# Mutations in an antibody Fv directed at a glutaredoxin

The target is a glutaredoxin from Pseudomonadota: MFTLYGRGWCHLCDDMRDALAPLAAEFGVAVDHVDIDADPALVARYDEDVPVLLLDGVEVCRHRFDGAKVRAALALRR

The starting Fv, with heavy (H:) and light (L:) chains each numbered sequentially, is: VH: QVQLQQSGPELVRPGASVKMSCKASGYTFTDFVIHWVKQRPGQALEWIGMIYPYDDKITLNQKFRGKATLNVDKSSNTAYMQLSSLTSEDSAVYYCARSKSIRFYWGQGTTLTVSS VL: DIQMTQSPASLSASVGETVTITCRASENIGLLLTWYQQKQGKSPQLLVYNAAILAEGVPSRFSGSGSGTQFSLKINSLQPEDFGGYFCQHRNKNYVTFGGGTKLEVK

Modelled complex:
């Protein structure tokens, strides 16, 4: 399962979400979208670092989508 | 170190146009939206609009449609705002600010004086 | 569009006093409220974001609180450098809105 930490008004977060969606669908992996602004602890941790993408709790990339890293992480998943 | 360096003060006549700049350094220019904000003397801040340098997407406050034009030059990490058909109501300090989060990081401001 | 109503517009106080400035949103904005200080002739400086998180380097005598539609900035034990302008800001994907501002003056 992917976890995408982001913000609802963050353009870079929108870009990562849009880039991830087709790849997540291709591999049949769910995406949990987490809005950090709903939780002060997440804001304190991630603030300007969003977007941050995790696969099964392990960070894969942040700021911009890295398709090579994401595919490599998915390949190790099996 | 993050810096937004704005162009110097402008003195212009009514009816003219002016173009002011906001040069960014110390961060990846395309990762942050650039906002423009107007402040007339003794008055509240007023949001003009924003531009996302990655794809040049512009969102303007409807009040400033036809007044303000926004663009960026990615090769020089510079955002620009042009104001047209200037009147005395356009006399203000204009700020640029970067944003990827709820927080703004502000430039020093550009003072525009429109006088006859 | 969401309107931000800030009060008071001006406030006189002495060094050592505690003051509170408020912003009210016309709709529920969750925690998406930011406070700035602005000295005469200077650009705004960040104080508090996400309603209650102090920005790096901001003295602990500043505190923010609130959620939804009612927000406050409190300054305990005013120092000489605290006099100046204060305003709140809300933003979403489509626009940014500012409060009308508060001028904090020495009594």
């Amino acid at each position: 399962m992917f976890t995408l930490y982001g913000r609802g008004w963050c353009h870079l977060c929108d870009d990562m979400r849009d880039a991830l969606a087709p790849l997540a669908a291709e591999f049949g992996v769910a995406v949990d979208h987490v809005d950090i602004d709903a939780d002060p602890a997440l804001v304190a941790r991630y603030d300007e670092d969003v977007p941050v993408l995790l696969l099964d709790g392990v960070e894969v990339c942040r700021h911009r989508f890295d398709g090579a890293k994401v595919r490599a992480a998915l390949a190790l998943r099996r | 170190q993050v810096q937004l360096q704005q162009s110097g003060p402008e003195l212009v006549r009514p009816g003219a146009s002016v173009k002011m700049s906001c040069k960014a350094s110390g961060y990846t220019f395309t990762d942050f939206v650039i906002h423009w904000v107007k402040q007339r003397p003794g008055q509240a801040l007023e949001w003009i609009g924003m531009i996302y340098p990655y794809d040049d997407k512009i969102t303007l406050n409807q009040k400033f449609r036809g007044k303000a034009t926004l663009n960026v030059d990615k090769s020089s990490n510079t955002a620009y705002m042009q104001l047209s058909s200037l009147t005395s109501e356009d006399s203000a300090v204009y700020y640029c600010a970067r944003s990827k989060s709820i927080r703004f990081y502000w430039g020093q401001g550009t003072t525009l004086t429109v006088s006859s | 569009d969401i309107q931000m109503t800030q009060s008071p517009a001006s406030l006189s106080a002495s060094v050592g006093e505690t003051v509170t400035i408020t912003c009210r949103a016309s709709e529920n904005i969750g925690l998406l409220l930011t406070w700035y200080q602005q000295k005469q002739g200077k650009s705004p400086q960040l104080l508090v974001y996400n309603a209650a998180i102090l920005a790096e380097g901001v003295p602990s005598r500043f505190s923010g609180s609130g959620s939804g539609t009612q927000f406050s900035l409190k300054i305990n034990s005013l120092q000489p450098e605290d006099f100046g302008g204060y305003f709140c800001q809300h933003r979403n994907k489509n626009y940014v809105t500012f409060g009308g501002g508060t001028k904090l003056e020495v009594k």

All structures here are models, and every statement about binding is a prediction drawn from them rather than a measurement.

## The CDR loops of both chains

The first candidate, H:F32L/H:Y52N, ranks lower than the starting design, which serves as the reference. H:Y52 in CDR-H2 lies against target H11 and hydrogen-bonds to D15 (unprefixed residues are the target's), while H:F32 in CDR-H1 only grazes E48. The candidate has no reliable pose. Asparagine may be too short to replace the tyrosine, but the two mutations cannot be separated.

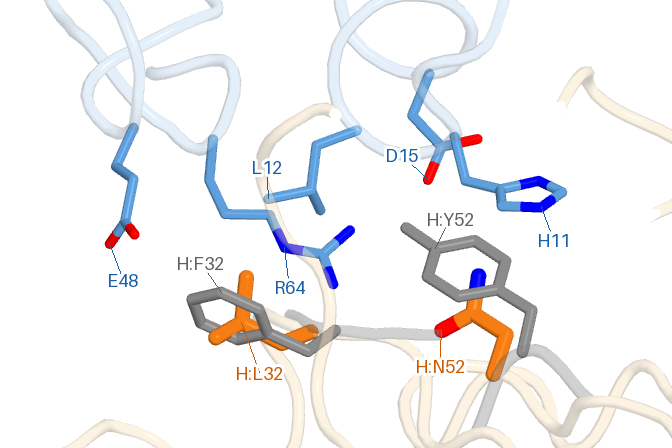
H:Y52N and H:F32L near H11, D15, E48 and R64, with old side chains gray, new ones orange and target residues blue. Dashes in these pictures mark polar contacts in a single prediction; only those that persist from model to model count as bonds in the text.

H:R103I/L:A52N is predicted to bind more weakly, and its placement is uncertain. H:R103 in CDR-H3 forms a salt bridge with D47, which isoleucine cannot do. Since L:A52 in CDR-L2 has no lasting contact with the target, the lost charge is the likelier cause.

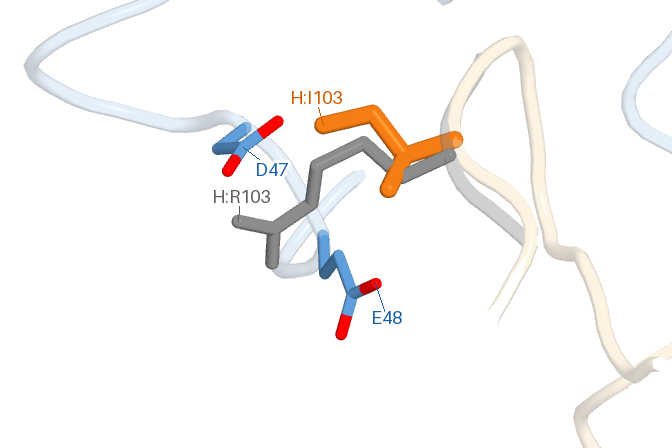
H:R103I beside D47 and E48.

For H:Y54R/L:L32Y the predicted effect is negative, and no dependable complex emerges. In the reference, H:Y54 of CDR-H2 rests on R64, and L:L32 of CDR-L1 on W9 and D37. Arginine could repel R64, or tyrosine could crowd the space that leucine fills.

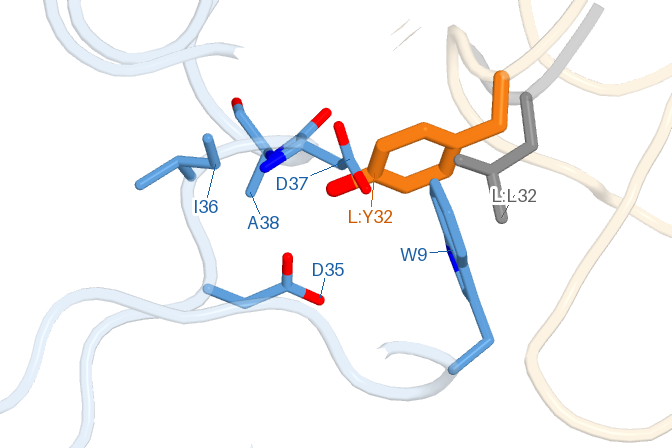
L:L32Y, overlaid on the reference pose, near W9, D35, I36, D37 and A38.

H:V33Y/L:L31K ranks about level with the reference and is not kept. In CDR-H1, the larger tyrosine retains valine's contact with H11 and also reaches L12. In CDR-L1, lysine gives up leucine's contact with P40, and elsewhere the H:Y52 hydrogen bond to D15 disappears. Gains and losses may simply cancel.

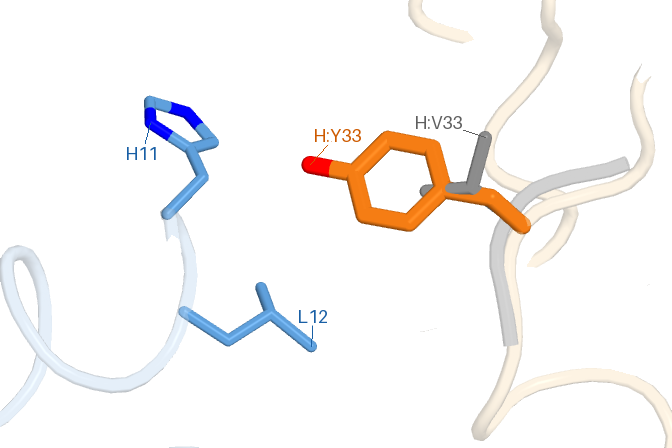
H:V33Y beside H11 and L12, with the earlier binder overlaid on the new pose.

By the model, H:R103P/L:L31G is less likely to bind, and its orientation is unresolved. Proline removes the charge that pairs with D47 and constrains the CDR-H3 backbone, while glycine removes the side chain touching P40. Both uncharged replacements of H:R103 thus fare poorly, though neither is tested alone.

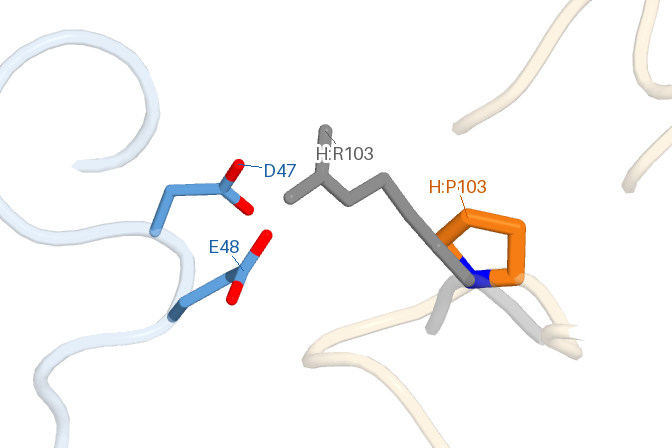
H:R103P beside D47 and E48.

H:S101R/L:N92T also ranks lower, without a trustworthy pose. H:S101 in CDR-H3 lightly touches R7, W9, D47 and E48, and L:N92 in CDR-L3 brushes W9. The acidic neighbours might seem to suit arginine, but a site surrounded in this way may lack room for it, and R7 carries the same charge.

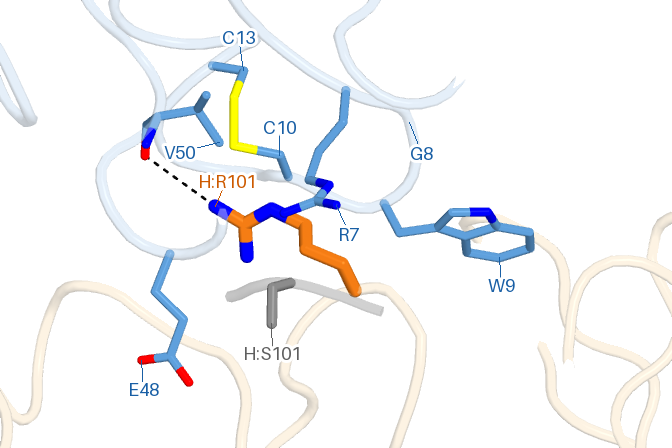
H:S101R among R7, G8, W9, C10, C13, E48 and V50.

On its own, L:L32Y is predicted to bind more weakly. The model again fails to place the Fv with confidence, so this mutation could account for the earlier result with H:Y54R. The space against W9 and D37 appears to suit a compact aliphatic side chain better than a rigid phenol ring.

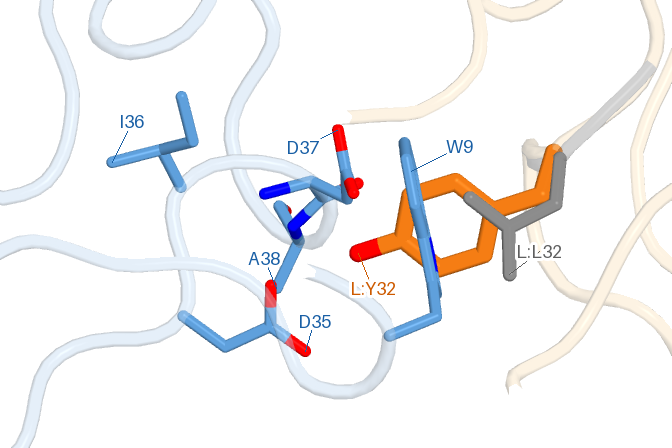
L:L32Y, superimposed on the reference pose, beside W9 and target residues D35 to A38.

## CDR-H3 and the flanks of the site

H:R103K/L:Y49W ranks higher and becomes the reference. Lysine preserves the salt bridge to D47, and the larger ring at framework position L:49 touches D47 as well as V43. The heavy chain also shifts: H:D31 moves from L12 to H63, H:F32 settles against E48, and H:Y52 gains L12 but loses its bond to D15. Neither mutation can be credited individually.

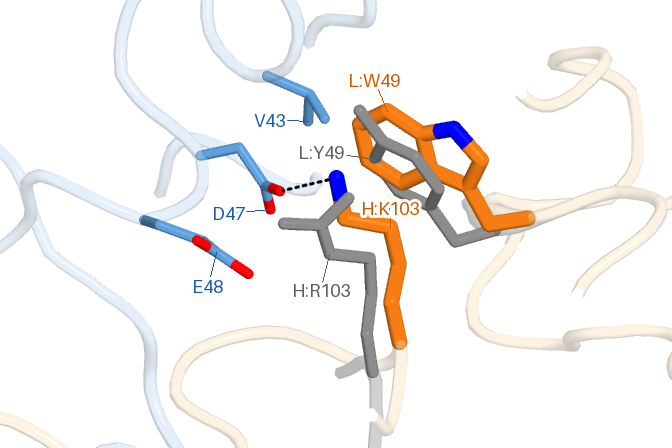
L:Y49W and H:R103K near V43, D47 and E48.

The predicted effect of L:K93R is strongly negative. This CDR-L3 lysine lies against W9 and forms a salt bridge with D14, whereas the arginine candidate has no credible pose. Charge is conserved, so the bulk or hydrogen-bonding geometry of the guanidinium group may be responsible.

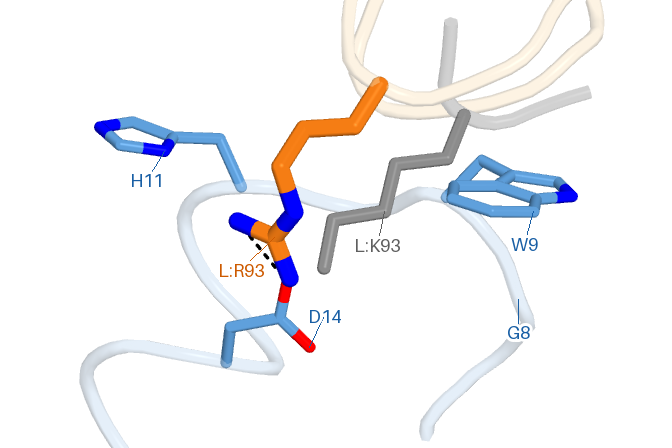
L:K93R near G8, W9, H11 and D14.

H:F104N is predicted to bind more tightly and is carried forward. Neither side chain at this CDR-H3 position touches the target consistently, so the effect is presumably indirect, perhaps through the shape of the loop. H:D31 gains a hydrogen bond to H63, H:V33 meets L12, and H:M50 meets H11. H:Y52 and H:D55 let go of H11, and H:D55 no longer lies close to the like-charged D15.

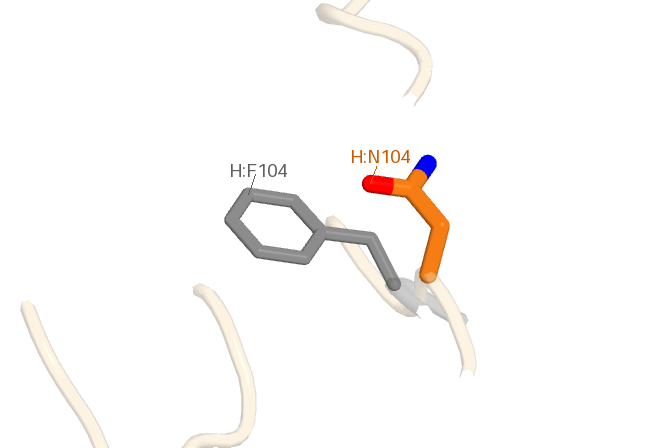
H:F104N, with no target residue near enough to be drawn.

H:Y54Q ranks lower than this new reference. Glutamine still touches R64, but the hydrogen bonds to that arginine from H:Y52 and the H:T30 backbone are lost. New contacts between CDR-H3 and E48 do not compensate. A flat aromatic ring probably holds R64 in position for its other partners better than a flexible amide does.

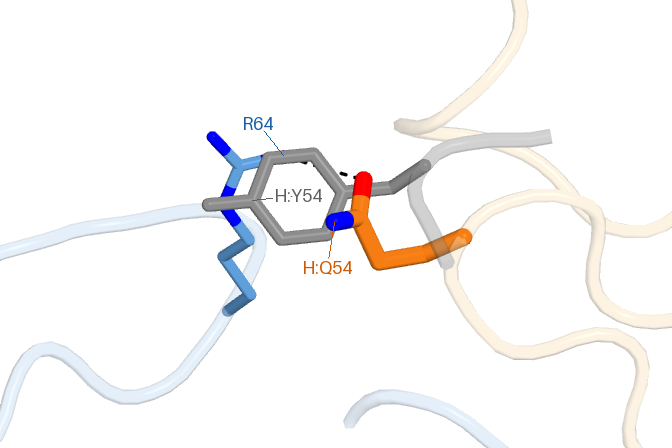
H:Y54Q beside R64.

With H:Y105W, the Fv is much less likely to bind, by the model, and no firm pose is found. The tyrosine, at the end of CDR-H3, makes only marginal contact with E48, which does not explain so large a change. The bigger indole may disturb the base of the loop.

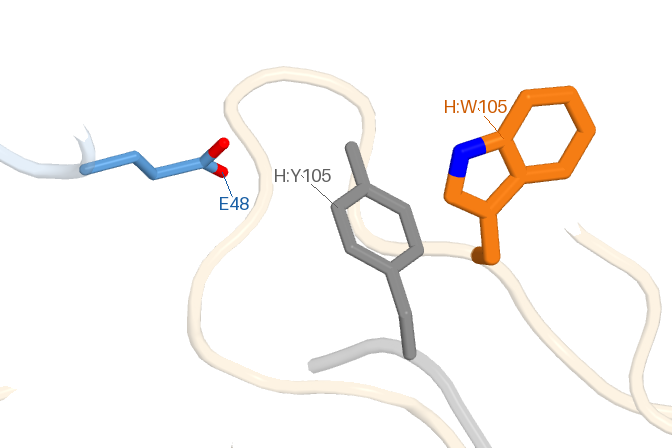
H:Y105W beside E48.

## The W9–H11 segment and its surroundings

L:N50R/L:R91Y ranks higher and replaces the reference. In CDR-L2, asparagine scarcely reaches D37, whereas arginine lies against it and forms a salt bridge with D35. In CDR-L3, L:R91 touches only W9, but tyrosine spans W9, C10 and H11 and hydrogen-bonds to both the backbone and side chain of H11. H:K100 also gains contact with C10 and L12, while L:L32 leaves W9. Both mutations look chemically well matched, though their separate contributions are unknown.

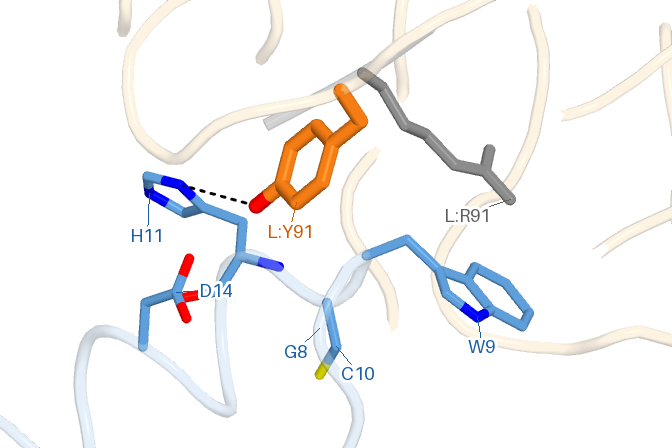
L:R91Y alongside G8, W9, C10, H11 and D14.

For H:M50I the predicted effect is negative. The CDR-H2 methionine rests on H11, and the shorter, branched isoleucine does not keep that contact. H:Y52 and H:K57 engage H11 instead, but H:Y52 loses its hydrogen bond to R64 and H:V33 leaves L12. Methionine's reach and flexibility seem to matter more than hydrophobicity alone.

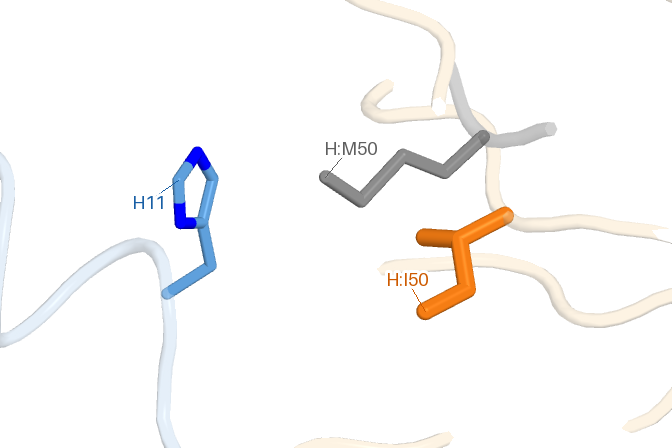
H:M50I beside H11.

L:W49Y, which restores the original framework residue, is predicted to bind more tightly and is adopted. By now this position lies against W9 and D37, and either ring makes those contacts. With tyrosine, L:I53 also reaches D37 and H:V33 regains H11, suggesting that the smaller ring lets the surfaces settle together. Because the surroundings have changed, this does not reveal what tryptophan contributed when it was introduced.

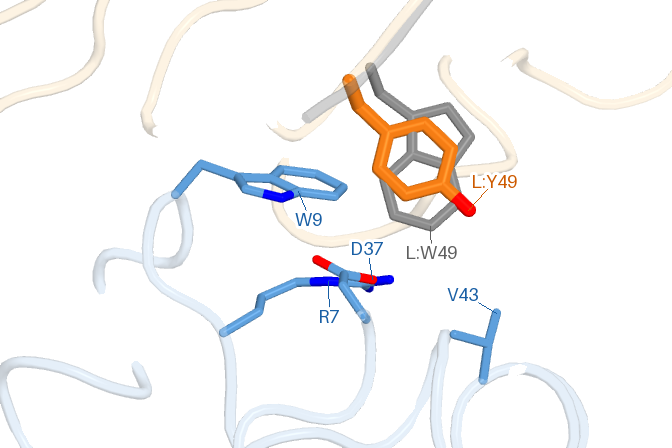
L:W49Y among R7, W9, D37 and V43.

L:Y49K/L:Y91H ranks far lower. Lysine gains a salt bridge with D37, but it loses the contact with W9 and brings its positive charge close to R7. Histidine keeps a hydrogen bond to D14 and still touches W9 and H11, yet lacks the tyrosine's contacts with G8 and C10 and its hydrogen bonds to H11. The added salt bridge appears to be a poor exchange for these losses, although the penalty cannot be divided between the mutations.

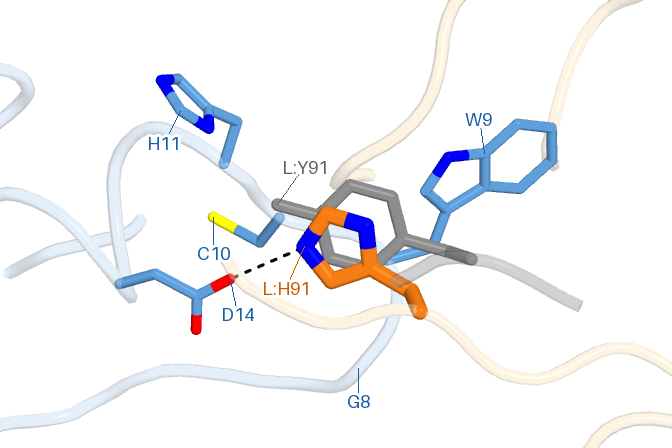
L:Y91H alongside G8, W9, C10, H11 and D14.

## CDR-H1 beside H63 and R64

H:D31S/H:F32N is predicted to bind much more weakly and yields no convincing complex. In the reference, H:D31 forms a salt bridge with R64 and a hydrogen bond with H63, while H:F32 lies against E48. Serine cannot supply the charge, and asparagine offers much less surface than phenylalanine. Either loss could loosen this edge of the interface.

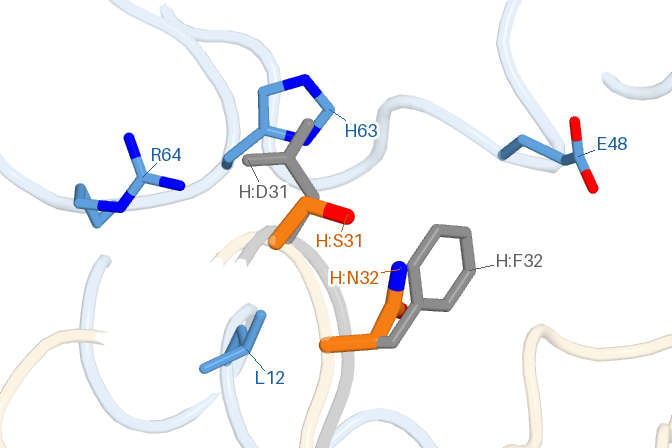
H:D31S and H:F32N, overlaid on the reference pose, near L12, E48, H63 and R64.

## The interface as a whole

The best design is the reference obtained with L:W49Y. It differs from the start by H:R103K/H:F104N/L:N50R/L:R91Y, ranks far higher, and has a confidently modelled interface.

Its sequence is: VH: QVQLQQSGPELVRPGASVKMSCKASGYTFTDFVIHWVKQRPGQALEWIGMIYPYDDKITLNQKFRGKATLNVDKSSNTAYMQLSSLTSEDSAVYYCARSKSIKNYWGQGTTLTVSS VL: DIQMTQSPASLSASVGETVTITCRASENIGLLLTWYQQKQGKSPQLLVYRAAILAEGVPSRFSGSGSGTQFSLKINSLQPEDFGGYFCQHYNKNYVTFGGGTKLEVK

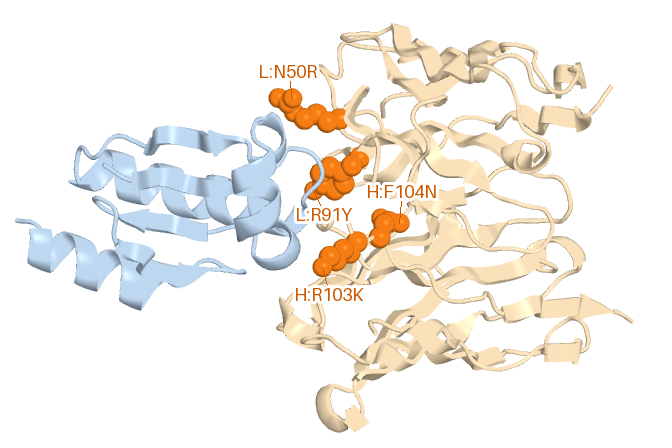
The final complex, with the target pale blue, the binder pale orange and side chains that differ from the start as orange spheres.

The predictions favor a binder that closely covers the target segment from G8 to L12. Tyrosine at L:91 supplies both a broad ring and hydrogen bonds to H11 and D14. Around it, the models favor leucine at L:32, tyrosine at L:49 and a long, flexible methionine at H:50. H:K100 and H:I102, which are never varied, add contacts with this segment from CDR-H3.

Around that centre, the favored charges complement the target: arginine at L:50 for D35, lysine at L:93 near D14 and D18, and H:R98 for E48. The opposite charge is needed at R64, where H:D31 is supported by the aromatic H:Y54 and by hydrogen bonds from H:T30 and H:Y52. CDR-H3 does best with a small residue at H:101, which hydrogen-bonds to D47, and with asparagine rather than phenylalanine at H:104. A basic residue at H:103 is also favored, although that evidence comes from paired mutations and its salt bridge is not among the final contacts.

The predictions argue against larger side chains at L:32, L:93 and H:105, even when charge or aromatic character is conserved, and against replacing H:Y54 with glutamine or H:M50 with isoleucine. Less certainly, they disfavor stripping the charge and ring from H:31 and H:32, or placing a positive charge near R7, even for the sake of a new salt bridge.